The starting design is a 69-residue minibinder made of a short strand and two helices, set against the organic solvent tolerance-like N-terminal domain-containing protein of Entomospira entomophilus.

Target sequence: MIQTWEIGSLIQEQSNLTLNNVIFNDIDSMSLEADYLQIFLEKKQWDGQNVHLKLKNNSEISIQSNFFTYNGLSKLALFTDQVLLINDSMHIRANSLEYNSLNDTMRLIDVGGSTS

Starting binder: MKKYEVNSPKGKKLSPKEEKLIDKIYDEAKEFTKGLDILFDAFEKLPKNFTKEDLKKLAEKYYKIQKKN

A model of the two together, with the target as the first chain:
């Protein structure tokens, strides 16, 4: 099993990390690409821009959005602004997708992409 | 019963293909957040003043690229 990290640039300021042109690849669970990530270690918060998350258990499924946040305390993942849920034959557009792993709830908001 | 909530303007129903895609995303959601937690834990274990090279070594080491866990 191989996990790989590709990072175009990294700036560290105390407990805050700013990364550009990132690919995090976990063979068994997901691949995360982002133009911009900011990681706040004290807050346990991730903020990302132009994010593309690929799900590895089904290699043809991905989630894309302009903005992404994850909080490691609340376990809330949030994709916002021009969200696309994609497989090899179709896509779904939404304004946001949120997932809370503490209670296994997911919410898709303003699904306007029922247009094919 | 649905395990997730879908808000759709105009009350439009999802096609079976669309529902299937959302179901698959829901089924895999815990794994991708688990992946995020693993990456976050790795960053927390880095020493202060780590370099880009330290981060590359960490990717090999903390995710057990070659060893058991």
């Amino acid at each position: 099993m191989i996990q790989t990290w590709e990072i175009g640039s990294l700036i560290q300021e105390q407990s805050n990390l700013t990364l550009n042109n990132v690919i995090f690849n976990d063979i068994d669970s997901m691949s995360l690409e982002a133009d911009y990530l900011q990681i706040f270690l004290e807050k346990k918060q991730w903020d990302g821009q132009n994010v593309h998350l690929k799900l590895k258990n089904n290699s043809e499924i991905s989630i894309q959005s302009n903005f992404f946040t994850y909080n490691g305390l609340s376990k809330l993942a949030l994709f916002t602004d021009q969200v696309l849920l994609i497989n090899d034959s179709m896509h779904i557009r939404a304004n946001s997708l949120e997932y809370n792993s503490l209670n296994d709830t997911m919410r898709l908001i303003d699904v306007g992409g029922s247009t094919s | 019963m649905k395990k997730y909530e879908v808000n759709s303007p105009k009350g439009k129903k999802l096609s079976p293909k669309e529902e299937k895609l959302i179901d698959k995303i829901y089924d895999e959601a815990k794994e991708f957040t688990k992946g995020l937690d693993i990456l976050f834990d790795a960053f927390e274990k880095l020493p202060k003043n780590f370099t880009k090279e330290d981060l590359k070594k960490l990717a090999e080491k903390y995710y057990k690229i070659q060893k058991k866990n």

The binder's strand pairs backbone to backbone with the target from M106 to V111. Its first helix lies along the target's strands, over a largely hydrophobic surface running from I92 and L85 past F68 and Y70 to W46, and its second helix rests against the target's W5. All structures and binding outcomes here are computed, not measured. Each mutant is compared with the parent sequence, meaning the best binder so far.

The first mutant combines E5I and I25E. The binder's E5, on the strand, forms a salt bridge with target R107, while I25, on the first helix, lies against target I61, I63 and L85. Applied to the parent sequence, the pair is predicted to disfavor binding. The mutant has no reliable placement on the target. Losing a salt bridge and putting a charge among hydrophobic side chains could both contribute.

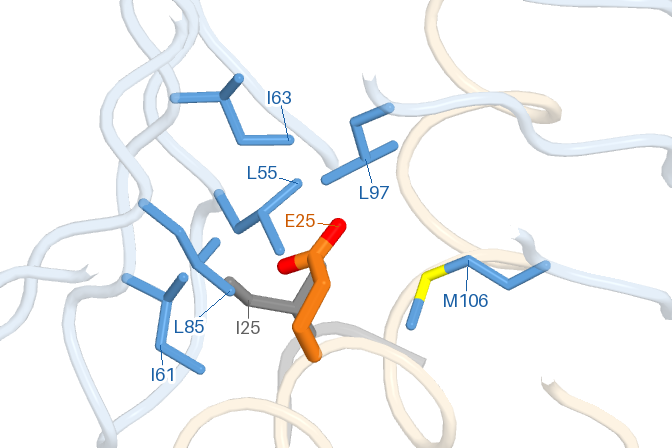
I25E near target I61, I63 and L85, with the old side chain in gray, the new one in orange and target residues in blue. Here and below, any dashes link polar atoms that lie close in one sampled model; the discussion ignores those that don't recur across predictions.

F43Y adds a hydroxyl to a first-helix ring that touches target W5, L17, F24 and I39. Against the parent sequence, this mutant is predicted to bind tighter. The tyrosine sits instead by target S15 and L41 and hydrogen-bonds to E42, so the gain may come from finding a polar partner while keeping some hydrophobic contact. F43Y is carried forward.

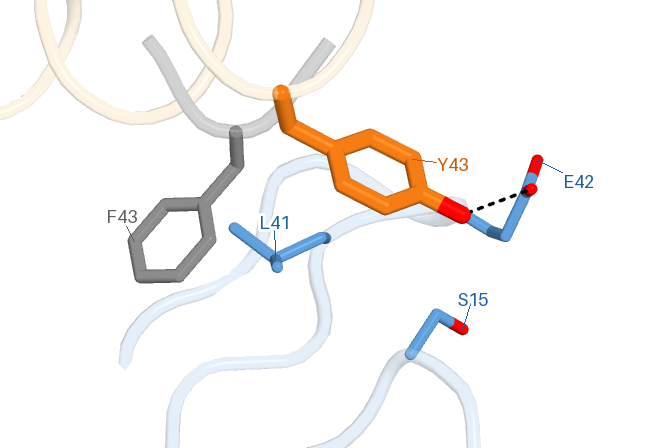
F43Y with target S15, L41 and E42, the old binder laid onto the new pose.

E28D shortens a first-helix side chain that meets target L55 and N57. Predicted binding is preserved, and the parent sequence stays. Aspartate still reaches L55, which suggests that the lost contact with N57 matters little.

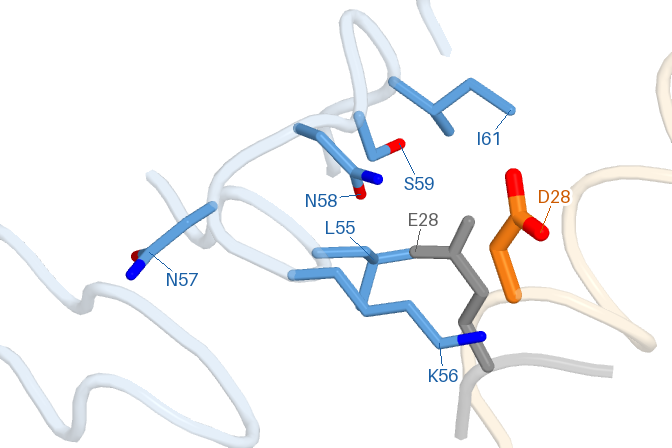
E28D beside target L55 and N57.

N7E changes a strand residue that touches target I109 and pairs through its backbone with L108, D110 and V111. The mutant is expected to bind as well as the parent sequence, and is not kept. Glutamate retains those contacts and adds a salt bridge to target R107, but the binder's S8 loses a hydrogen bond to V111, perhaps offsetting the gain.

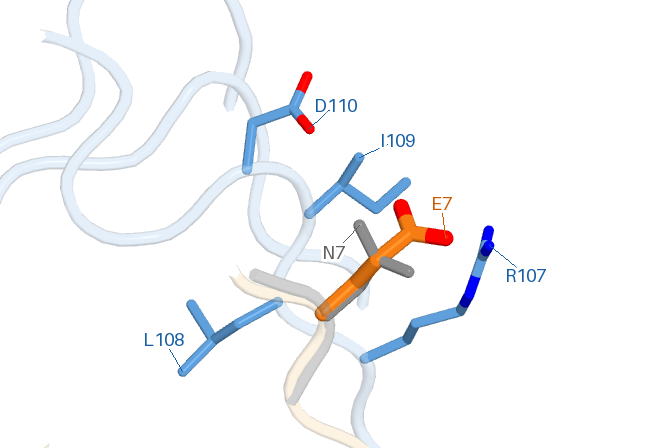
N7E along target R107 to D110.

I22A and F40I both shrink first-helix residues. The binder's I22 contacts target I92 and L108, and its F40 nestles among target L41, K44, Q45, W46, Y70 and G72. The model says the pair weakens the interface. Alanine only grazes its neighbors, and isoleucine keeps just K44, W46 and Y70. Poorer filling at either site could be responsible.

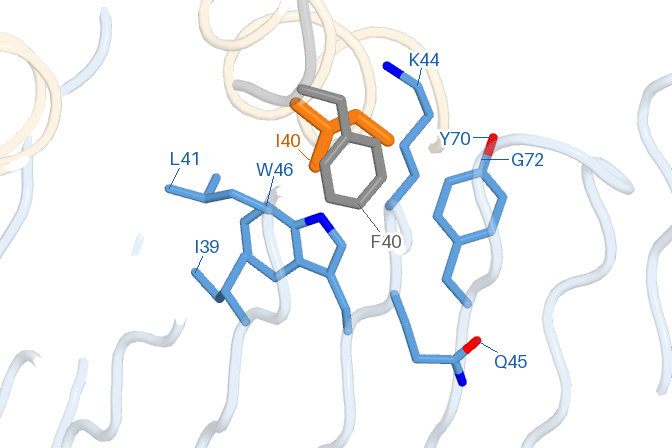
F40I among target L41, K44, W46 and Y70.

F50Y and K52L come together. The binder's F50, in the loop between the helices, touches target Q12, and K52, on the second helix, brushes target L10. Against the parent sequence, the mutant likely wins on predicted binding. Y50 lies along target Q12 and Q14 with hydrogen bonds to both, and L52 settles against L10. Elsewhere, the binder's N7 regains a hydrogen bond to the target's D110 backbone that was lost with F43Y. Both new side chains suit their surroundings, but the credit cannot be divided, and both are carried forward.

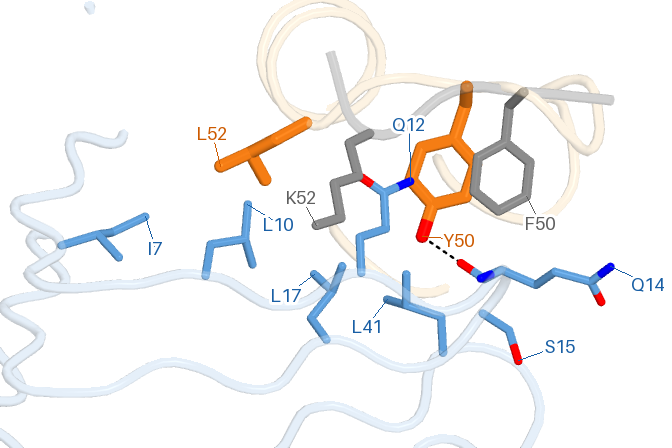
F50Y and K52L near target L10, Q12 and Q14.

N7E is now made in the new parent sequence, where the asparagine has that bond to target D110 alongside its strand pairing. Here the substitution disfavors binding in the prediction. The salt bridge to target R107 forms again, but the extra bond to D110 disappears. The earlier parent had no such bond to lose, which may explain the different outcomes.

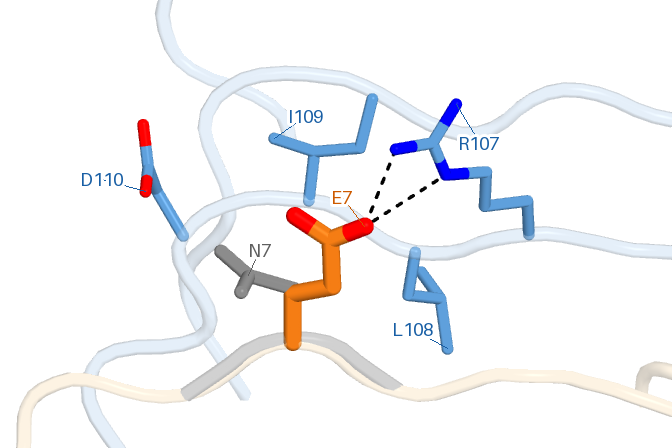
N7E with target R107, L108 and D110.

E18L and Y43F sit toward opposite ends of the first helix. The binder's E18 lies against target M90 and I92, and Y43 against S15, L41 and E42. This mutant is predicted to bind far more weakly than the parent sequence, and its position on the target is uncertain. Y43F undoes an earlier gain, but the starting design docked with phenylalanine there, so that reversal may not be the whole story.

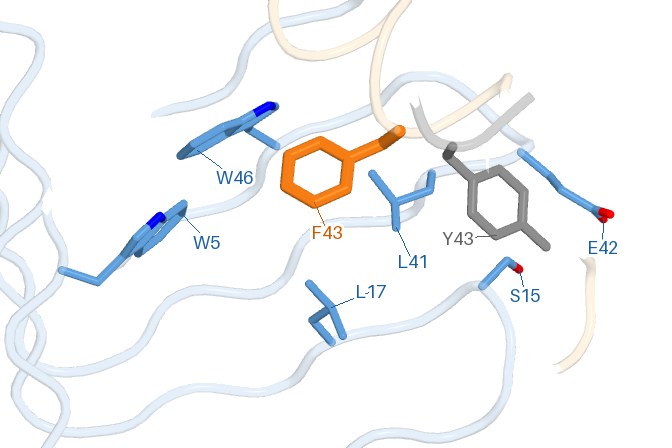
Y43F near target S15, L41 and E42, the mutant laid onto the earlier design's pose.

The next mutant carries K3F and F32Y. The binder's K3, just before the strand, skims target D104 to M106, while F32, midway along the first helix, sits among target M30, L53, F68, A77, F79 and Y99. Predicted binding is impaired. F3 pairs with the backbone of target M106, but Y32 loses A77, F79 and Y99. A hydroxyl may fit poorly in this hydrophobic pocket, though this mutant cannot separate the two effects.

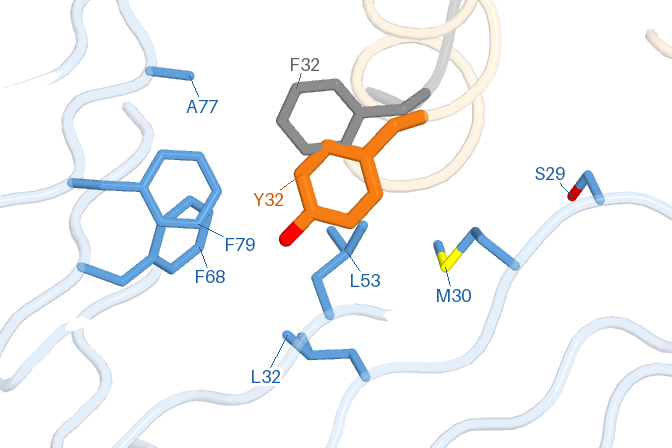
F32Y among target M30, L53, F68 and F79.

N7L and F40L replace the binder's asparagine bonded to target D110 and its ring lying between target L41, W46 and Y70. The mutant is expected to bind worse than the parent sequence. L7 keeps the strand pairing and touches target I109 but lacks the extra bond to D110, and L40 reaches only K44 and W46. Either loss could matter.

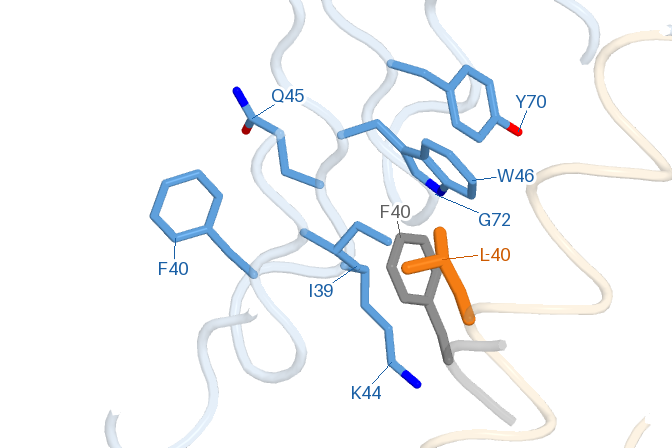
F40L near target K44, W46 and Y70.

E5L changes the binder's strand glutamate, which forms a salt bridge with target R107. The model says this weakens the interface. Leucine preserves the backbone pairing and still touches R107, so the missing charge pair is the likely cause. That reading also fits the mutant containing E5I.

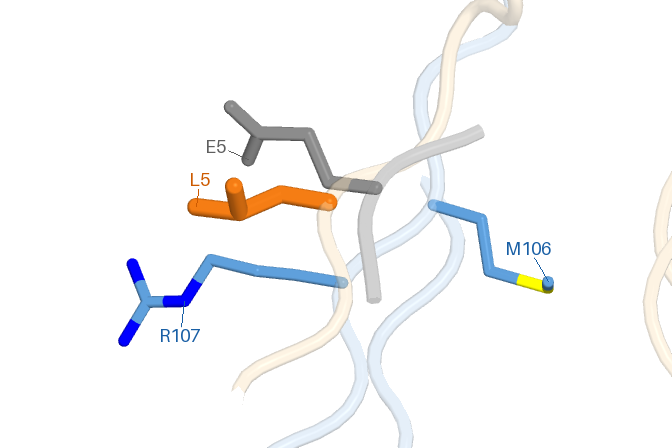
E5L beside target M106 and R107.

F32L swaps the binder's ring in the pocket around target M30, L53, F68 and F79 for an aliphatic side chain. It likely ties with the parent sequence on predicted binding, and is not kept. Leucine holds M30, L53 and F79 while giving up F68, A77 and Y99, suggesting that the pocket does not require an aromatic ring.

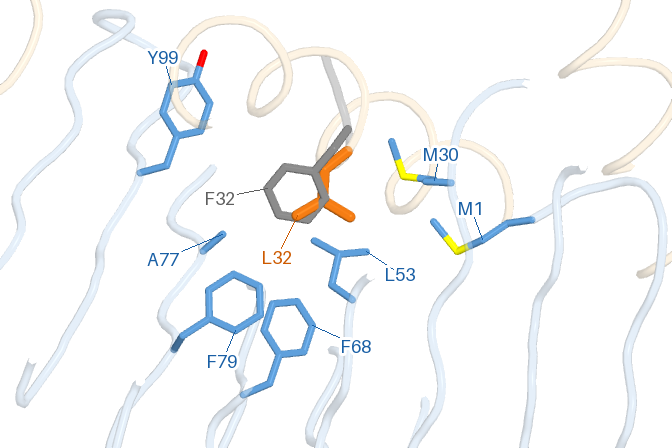
F32L with target M30, L53, F68 and F79.

Y50E replaces the binder's loop tyrosine, which lies along target Q12 and Q14. Applied to the parent sequence, it is predicted to disfavor binding. Glutamate makes no lasting contact with the target, so the ring's packing and the accompanying hydrogen bonds probably help secure this loop.

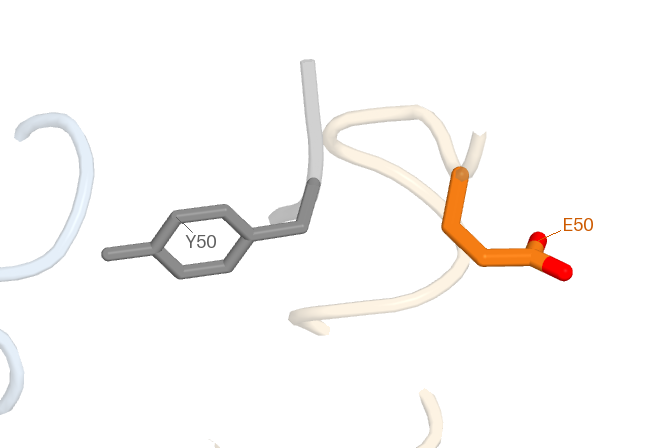
Y50E, with the old binder laid onto the new pose and no target residue close enough to be drawn.

F32Y is next made alone, at the binder position enclosed by target M30, L53, F68, A77, F79 and Y99. The mutant is predicted to bind more weakly than the parent sequence. Tyrosine keeps M30 and L53 and shifts toward L55. Since leucine also sheds contacts without penalty, the trouble is more likely the hydroxyl's polarity or added length.

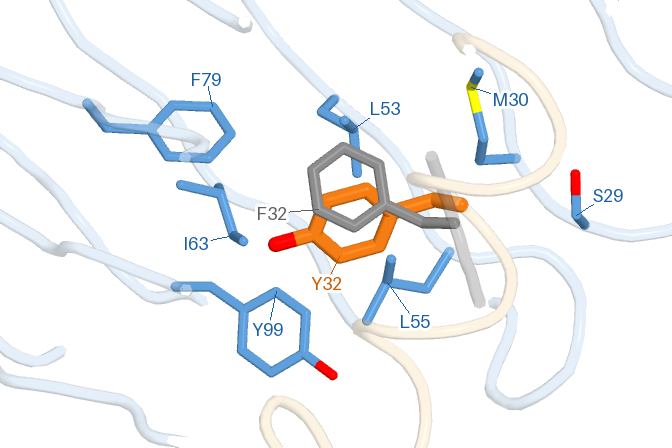
F32Y near target M30, L53 and L55.

I25H is paired with F32L. The binder's I25 rests on target I61 and L85, and F32 fills the pocket by target L53 and F68. Predicted binding is severely impaired. H25 touches more of the target and hydrogen-bonds to the backbone of S62 and I86, while L32 keeps only L53 and F68. Because F32L alone is neutral, suspicion falls on the histidine, alone or in combination. New hydrogen bonds may not repay placing a polar ring on a hydrophobic patch.

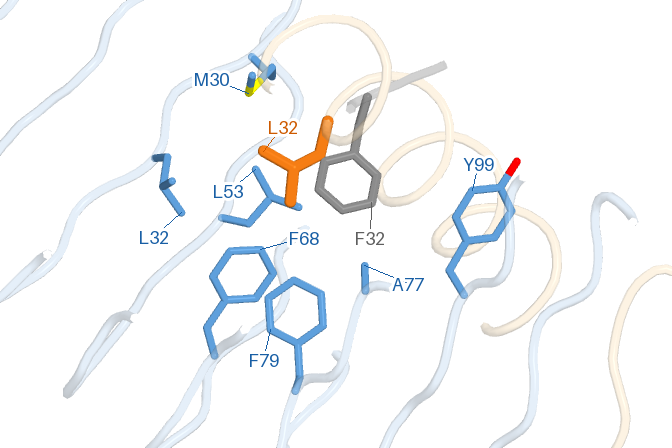
F32L among target M30, L53 and F68.

D37E lengthens a first-helix residue that hydrogen-bonds to target Y70 and forms a salt bridge with K75. The mutant is expected to bind worse than the parent sequence. Glutamate keeps both interactions, so the contacts do not explain the result.

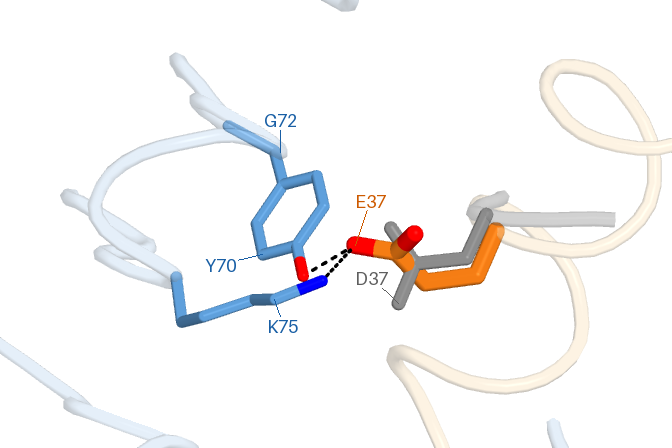
D37E with target Y70 and K75.

F40L, on its own, replaces the binder's ring amid target L41, K44, Q45, W46, Y70 and G72. The model says it weakens the interface. Leucine again reaches only K44 and W46. As with isoleucine, a smaller side chain seems unable to span this site.

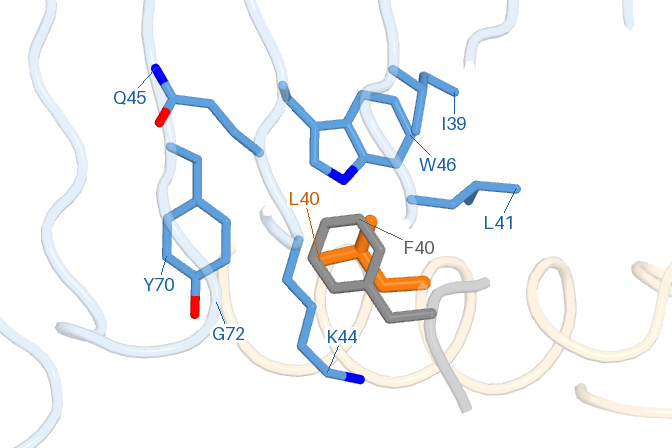
F40L amid target L41, K44, W46 and Y70.

E28H replaces the binder's glutamate beside target L55. Against the parent sequence, it likely wins on predicted binding. Histidine also touches only L55, but elsewhere the binder's K3 meets target T105, Y26 gains a hydrogen bond to target D104, and E31 gains one to target S29. Removing a negative charge may help, since aspartate made no difference, though the local contacts give no clear reason. E28H is kept.

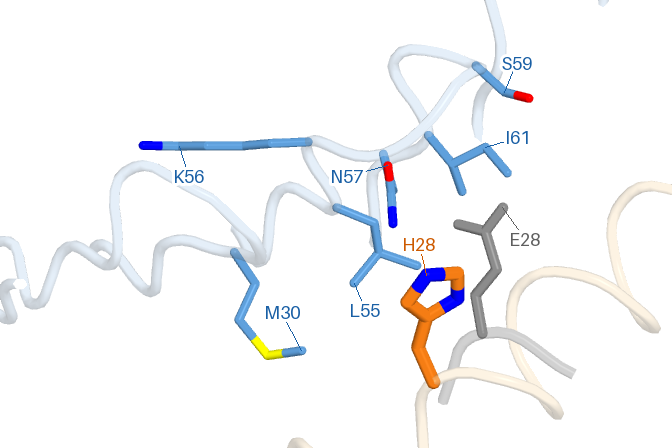
E28H near target M30, L55 and N57.

The best design overall carries E28H, F43Y, F50Y and K52L. It has a confidently modelled interface and is predicted to bind far better than the starting design.

Final binder: MKKYEVNSPKGKKLSPKEEKLIDKIYDHAKEFTKGLDILFDAYEKLPKNYTLEDLKKLAEKYYKIQKKN

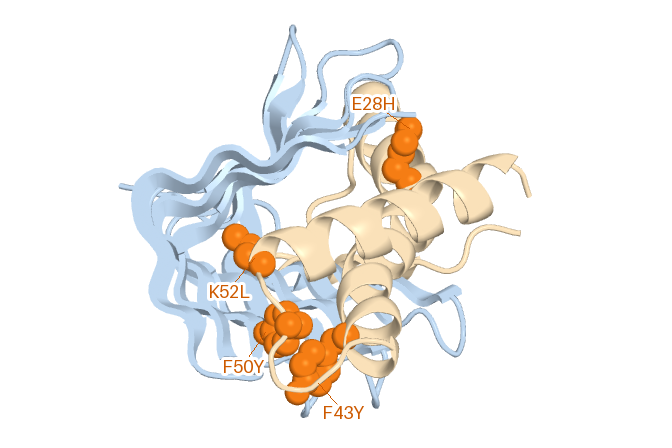
The final complex, with the target in pale blue, the binder in pale orange and the side chains that differ from the start as orange spheres.

For this target, the predictions favor a binder strand paired with target M106 to V111, with glutamate at binder position 5 facing R107 and asparagine at 7 bonding to D110. Along the first helix they favor hydrophobic side chains: isoleucine at 25 against target I61 and L85, phenylalanine or leucine at 32 in the pocket by M30 and F79, and phenylalanine at 40 between W46 and Y70. Binder L21, I22 and L36 extend this surface, though none was tested alone. Where the target offers polar partners, the predictions favor aspartate at 37 for Y70 and K75, tyrosine at 43 for E42 and tyrosine at 50 for Q12 and Q14, the last gained together with leucine at 52 against L10. Histidine is preferred to an acid at 28. The changes to avoid, on these predictions, are polar groups at 25 or 32, smaller side chains at 40, loss of the charge at 5, and glutamate at 37 or 50.